# Reading an antibody interface on a bacterial response regulator

The target is a bacterial response regulator receiver domain-containing protein, possibly just one domain of it: MVQAPTLLLIDDDADDQEIFSIALQNISTLIRFVISDNCKEALEKLTKDKMFKPDFIFLDLNMPGMSGSQCLAEIKKQKRLKHIPVIIYTTSSGQRDKEETKKLGANYFLTKPTDINKLITILKKILSGEEKFVEAQ

The starting binder is an antibody Fv: VH: EVQLVQSGAEVKKPGSSVKVSCKASGGTFRRSLISWVRQAPGQGLEWMGGIFLLLDLLNYAQKFQGRVTITADESTSTAYMELSSLRSEDTAVYYCARYRYAGDTFPIWGQGTLVTVSS VL: NFMLTQPHSVSESPGKTVTISCTRSSGNILISPVYWYQQRPGSAPTTVIYRANKRPSGVPDRFSGSIDSSSNSASLTISGLKTEDEADYYCQSLEFLILLSVFGGGTKLTVL

A model of the two together, with the target as the first chain:
Amino acid sequence: MVQAPTLLLIDDDADDQEIFSIALQNISTLIRFVISDNCKEALEKLTKDKMFKPDFIFLDLNMPGMSGSQCLAEIKKQKRLKHIPVIIYTTSSGQRDKEETKKLGANYFLTKPTDINKLITILKKILSGEEKFVEAQ
Amino acid sequence: EVQLVQSGAEVKKPGSSVKVSCKASGGTFRRSLISWVRQAPGQGLEWMGGIFLLLDLLNYAQKFQGRVTITADESTSTAYMELSSLRSEDTAVYYCARYRYAGDTFPIWGQGTLVTVSS
Amino acid sequence: NFMLTQPHSVSESPGKTVTISCTRSSGNILISPVYWYQQRPGSAPTTVIYRANKRPSGVPDRFSGSIDSSSNSASLTISGLKTEDEADYYCQSLEFLILLSVFGGGTKLTVL
């Protein structure tokens, strides 16, 4: 019996939150997911509740307040959290952002697809344990 | 907190049309899937169709294709279902229901609108 | 394209446990959200389980949902059965990407 994975999405965009949620539900209704509108809320959940350990973190770069890059750095400072895969999930496709987040310890960089079916396909690959992905633009 | 308020009961003659409204409050209408479901007396729930503005989706159950029209007005957060060429078999309570997936949300139902078709 | 089959009726005594099945005829039940609704006579349906196994606030914890992928079915389980649980129960599966919803035929629960 396989336990359902838990995903954390850190993204302040309500439309993107909804699209992500729909994509996950169409992969498996048993997948658990948690959404945080900002990094501060996410870090509080991750650090204060030691029972909360997501299998994947999806992180938008473009958020008000603490930026996605700052958020990634804070996550990777934490000994308990640094091994959780962090997938950058953002509208950006610039090579500089990819290189910077890779240096900070991001595991993958995913430019938000314009098509929900493409998002579903990519998420299936990530959740099945395929470790490399290509930008799905 | 979201509530769905439907228009009041209607009595219609065969061959006419009915348009039922469903006003959503407390949430972003664009990100809500609005579904229409009817229930004839003593019968089960029967899906009629739905609309979802975020993904630009609109679909109807095959049984109602050609007689049902579902529309939405985002500025008033109101969905509409119009059923034409009414017959006595269309006597039912008509419900709207709202679905969202983000934010650990669950379906919410309107109070229902009784439509009675009699000669 | 697919059907959801529920037993027509189930009955059980107060304090006992009842399970209502919902079997999908084709396609994988896991790839679409599954919902359970309670409906008392004269009232609108209310959600008792959403997304297969989650419970809305205000729904007693004696209500639970599960999926059995091997039988392509969902189940609603009500433990510690109370007379107030007597109602009709419907399962639903939603094919979101084509905006297609299917309801089960409903199950009448009698508490004896």

The site is mostly helical, running from target A14 to I27, with I116, N117 and I120 alongside. It extends into the S28–L30 loop and the strand residues F33 and I35. The heavy chain covers the acidic D15 and E18 and the hydrophobic I19 and I22, while the light chain reaches from I22 toward the loop, F33 and I116.

Binder residues carry H: or L: for the heavy or light chain, and unprefixed residues are the target's. Numbering is sequential along each chain and follows no antibody scheme. All structures and binding effects here are computed rather than measured, so they may be mistaken. Each mutant is built on, and compared with, the best design so far, called the incumbent.

## CDR-H2 and CDR-H3 along the helix

H:L54N, in CDR-H2, is predicted to diminish binding. The leucine lies against D15, E18 and I19, whereas asparagine only grazes them. H:L55 picks up I19 and L:P33 picks up Q25, but that does not compensate. A short, neutral amide probably suits this spot poorly, offering neither a nonpolar surface for I19 nor a charge for the acids. The starting design remains the incumbent.

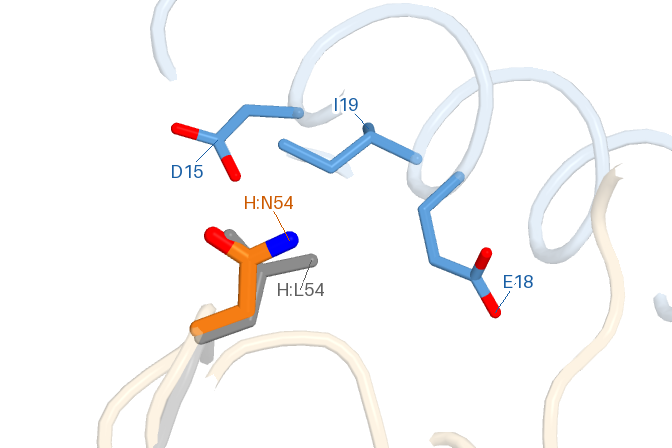
H:L54N beside target D15, E18 and I19, with the old side chain in gray, the new one in orange and target residues in blue. Here and below, any dashes link polar atoms that lie close in one sampled model; the description keeps to bonds found in a majority of the models.

The pair H:R100E and L:A52I is strongly disfavored by the calculation. In the incumbent, H:R100 of CDR-H3 forms a salt bridge with E18, and L:A52 of CDR-L2 sits at the fringe of T29 and L30. The mutant cannot be placed reliably on the target, so its contacts are unknown. Repulsion between the new glutamate and E18 is a plausible cause, though the bulkier isoleucine may contribute. Neither change is kept.

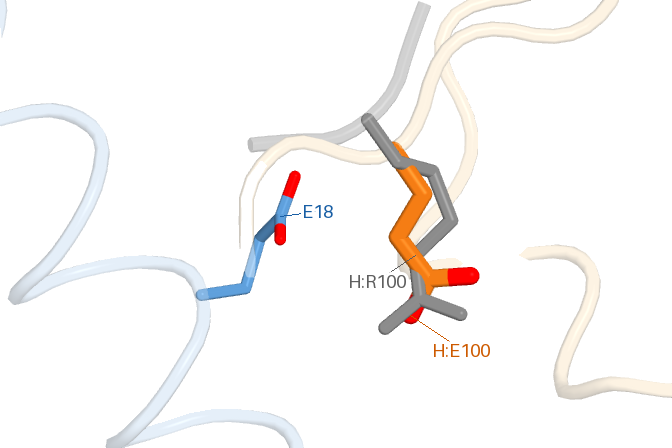
H:R100E shown with target E18.

With H:L54V and H:Y101F together, predicted binding is improved. Valine keeps D15 and I19 but lets go of E18. In CDR-H3, phenylalanine retains the tyrosine's backbone hydrogen bond to E18 and its packing against I22 and Q25, gives up S21, and adds a backbone hydrogen bond to Q25. Nearby, H:L55 now meets I22 and I116, and H:R100 settles against E18. Trimming these side chains may let the loops seat more closely, but neither change can be credited alone. Both go into the new incumbent.

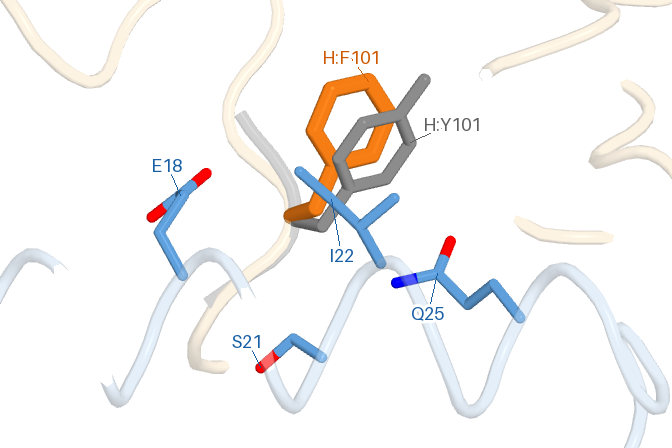
H:Y101F among target E18, S21, I22 and Q25.

## The light-chain loops and the E18 contact

Combining L:P33T with L:L97F reduces predicted binding. The CDR-L1 proline rests on Q25, while threonine only skims Q25 and T29. In CDR-L3, leucine spans N26, I116 and I120, and phenylalanine trades these for N117. L:F96 also loses Q25, although H:L55 gains I19. The rigid ring may fit poorly beside the isoleucines, or the loosened hold on Q25 may be responsible. The incumbent stands.

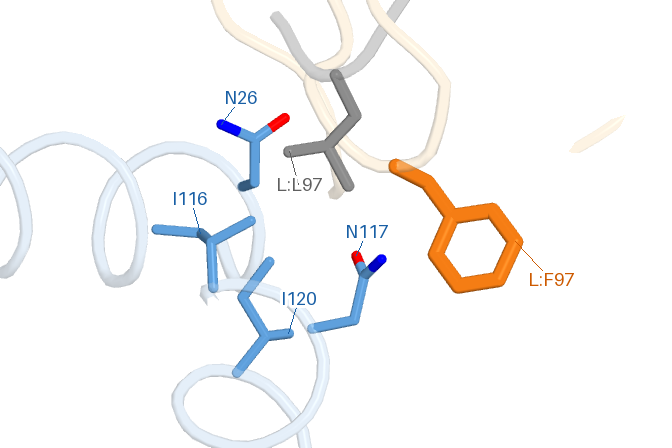
L:L97F near target N26, I116, N117 and I120.

H:R100L plus H:P107A, both in CDR-H3, is disfavored by the calculation. Leucine still lies against E18 but cannot form the arginine's salt bridge. H:F101 gains packing with E18 as H:A102 loses it. Neither proline nor alanine at H:107 has a lasting target contact, so any effect there would be indirect, perhaps through loop shape. The missing charge pair is the simplest explanation, and both changes are dropped.

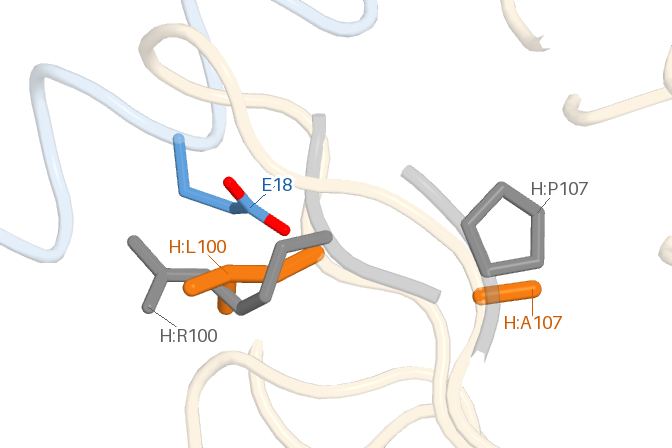
H:R100L and H:P107A shown with target E18.

H:R100G with L:N53S is predicted to diminish binding sharply. Glycine gives up both the salt bridge and the packing, hardly reaching E18, although H:F101 again moves against that residue. In CDR-L2, serine loses the asparagine's faint contact with target L30. The steeper drop than with leucine suggests that both bulk and charge matter at H:100, with the caveat that each mutant carries a different second change. The incumbent is retained.

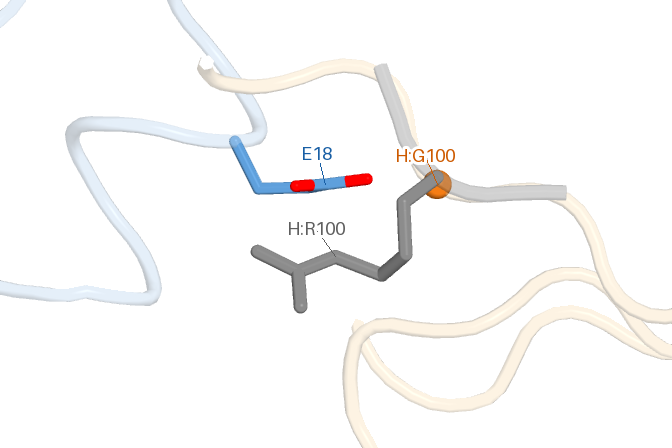
H:R100G opposite target E18.

For L:A52F alone, predicted binding is reduced. Alanine merely brushes T29 and L30, while phenylalanine presses against T29, as does L:P33. However, the backbone-to-backbone hydrogen bond between L:L30 and T29 gives way to a different backbone hydrogen bond, and L:R51 comes off Q25 and F33. The ring seems to win its own contact at its neighbors' expense, and alanine stays.

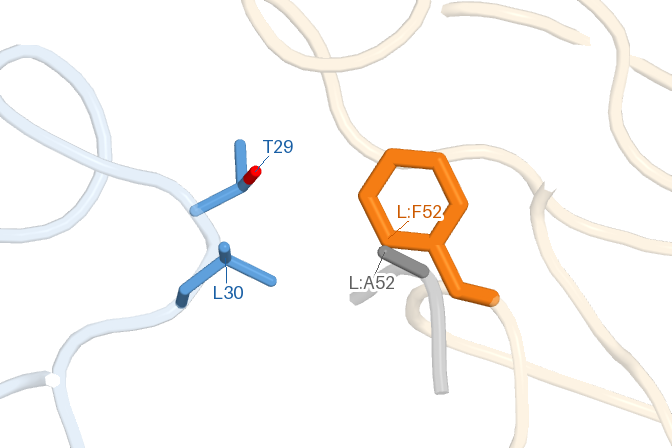
L:A52F beside target T29 and L30.

## Around D15 and I22

H:V54K together with L:I31N is predicted to boost binding. Where valine touched D15 and I19, lysine lies along D15 and forms a salt bridge with it. H:L55 shifts from I22 and I116 to I19, and L:F96 loses Q25. At L:31, in CDR-L1, both side chains make only glancing contact with Q25, N26 and I27. The new charge pair is the likelier cause, although no mutant separates the changes. Lysine offers a hydrocarbon stem, as leucine and valine offer nonpolar surface, plus a positive tip, and asparagine supplies little of either. This mutant becomes the incumbent.

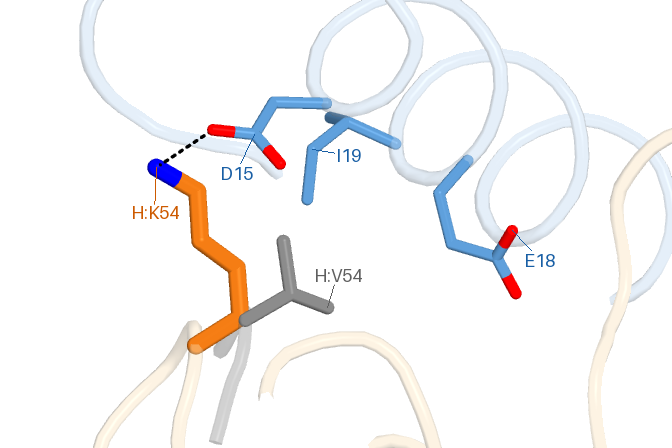
H:V54K facing target D15, E18 and I19.

With H:R31G and H:G103T, predicted binding is greatly reduced. The CDR-H1 arginine covers A14, D15 and E18 and makes a salt bridge to D15, whereas glycine keeps just a trace of contact with E18. In CDR-H3, H:G103 lightly approaches S21, F33 and I35, and threonine makes no consistent contact. Stripping a long cation from the acidic patch probably explains much of the loss, though replacing a flexible glycine could also strain the loop. Neither change carries forward.

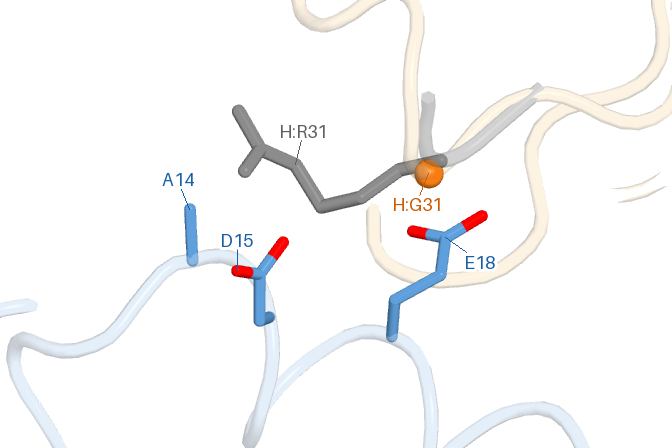
H:R31G alongside target A14, D15 and E18.

The calculation strongly disfavors H:F52P combined with H:F101L. The CDR-H2 phenylalanine sits on I22, and proline loses touch with the target. At H:101, leucine contacts only E18, giving up the backbone hydrogen bonds to E18 and Q25 and the ring's packing, which in this incumbent involves S21, I22 and Q25. H:R31 and H:K54 also lose packing against D15, and H:L55 leaves I19, while L:L97 gains I22. One or both rings may hold the heavy chain in register on the helix. The incumbent keeps both.

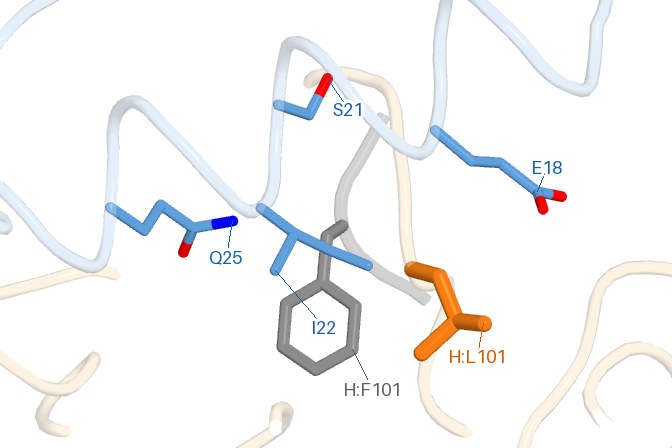
H:F101L with target E18, S21, I22 and Q25.

## The light-chain side of the interface

L:A52Y is predicted to diminish binding by a large margin. Alanine already rests against T29 in this incumbent, and tyrosine does the same. L:P33 gains T29, but L:L30 loses its backbone-to-backbone hydrogen bond and L:R51 leaves F33. This echoes the phenylalanine mutant and suggests too little room for a ring beside the target loop. No substitute hydrogen bond appears this time, which may contribute to the larger penalty. Alanine is kept.

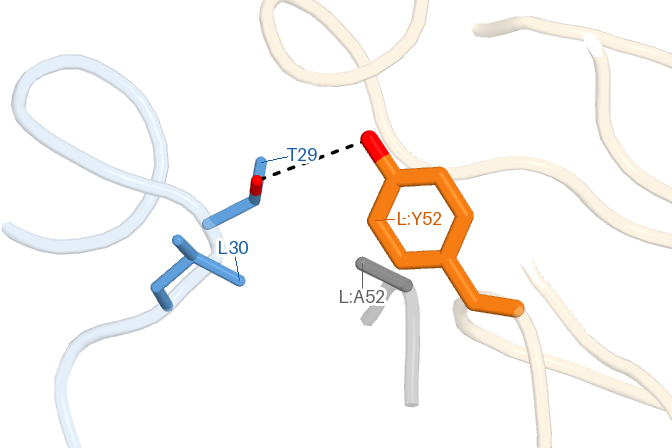
L:A52Y next to target T29 and L30.

L:F96I, in CDR-L3, is favored by the calculation. Both side chains make hydrophobic contact with I22. Elsewhere, H:K54 takes over I19 from H:L55, and the framework residue L:I67 reaches target L30. The smaller side chain may allow the Fv to settle differently, but the local contacts do not explain the gain. The change joins the incumbent.

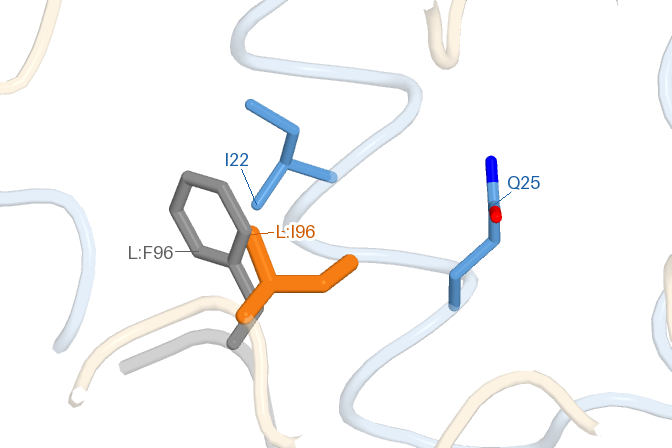
L:F96I near target I22 and Q25.

With L:R51N, in CDR-L2, predicted binding is reduced. Arginine stretches across Q25 and F33, while asparagine scarcely reaches Q25 and T29. The effect spreads to CDR-H3: H:R100 loses its packing against E18, and H:F101 loses its hydrogen bond and packing with Q25, gaining a backbone hydrogen bond to S21 instead. Since L:R51 makes no salt bridge, its value probably lies in its reach and broad surface. The arginine stays.

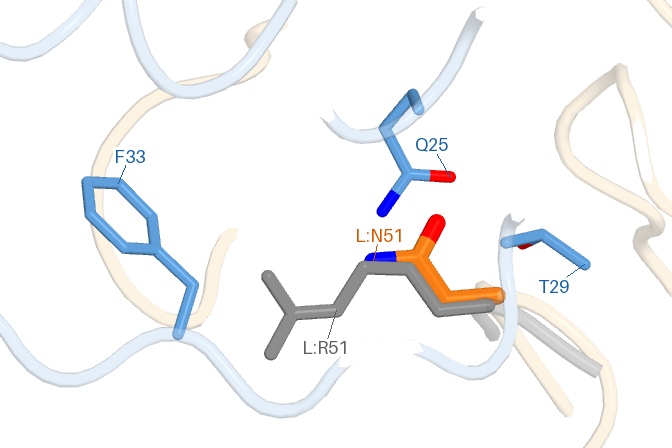
L:R51N shown with target Q25, T29 and F33.

L:P33N paired with L:R51L is predicted to diminish binding. Asparagine preserves the proline's contact with Q25 and adds a hydrogen bond to it. Leucine also keeps Q25 but misses F33, while packing is lost between H:R100 and E18 and between L:A52 and T29. Both replacements for L:R51 lose F33, which again points to reach, although a cost from removing the proline cannot be excluded. The incumbent is unchanged.

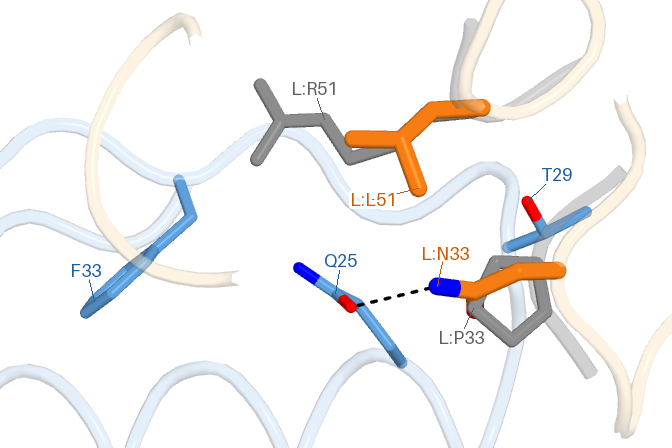
L:R51L and L:P33N around target Q25, T29 and F33.

## The interface as a whole

The best design overall carries H:L54K, H:Y101F, L:I31N and L:F96I relative to the start. Its predicted binding is greatly improved, and its interface is modelled with confidence.

Its sequence is: VH: EVQLVQSGAEVKKPGSSVKVSCKASGGTFRRSLISWVRQAPGQGLEWMGGIFLKLDLLNYAQKFQGRVTITADESTSTAYMELSSLRSEDTAVYYCARYRFAGDTFPIWGQGTLVTVSS VL: NFMLTQPHSVSESPGKTVTISCTRSSGNILNSPVYWYQQRPGSAPTTVIYRANKRPSGVPDRFSGSIDSSSNSASLTISGLKTEDEADYYCQSLEILILLSVFGGGTKLTVL

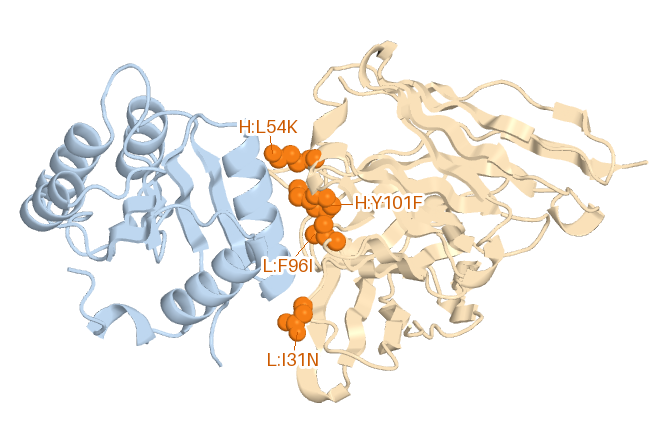
The whole final complex, with the target in pale blue, the binder in pale orange and side chains that differ from the start as orange spheres.

At the acidic end of the helix, the predictions favor long, positively charged side chains: H:R31 and H:K54 for D15, and H:R100 for E18. Around I22 they favor hydrophobic cover, with rings at H:52 and H:101 and isoleucine over phenylalanine at L:96. H:F101 also supplies backbone hydrogen bonds to E18 and Q25. On the light-chain side, the favored arrangement has L:P33 on Q25, the long L:R51 reaching F33, L:L97 against N26 and I116, and a small residue at L:52 that leaves L:L30 paired with the backbone of T29.

The calculation disfavors removing or reversing the positive charges, putting asparagine at H:54, shortening L:R51 and crowding the target loop with a ring at L:52. The preferences at H:31, H:52, H:100, H:101, L:33 and L:97, and for lysine at H:54, come from paired changes and are less certain individually. Avoid judging a change by its own new contact alone, because on this target a local gain can come with losses in neighboring loops and reduced predicted binding.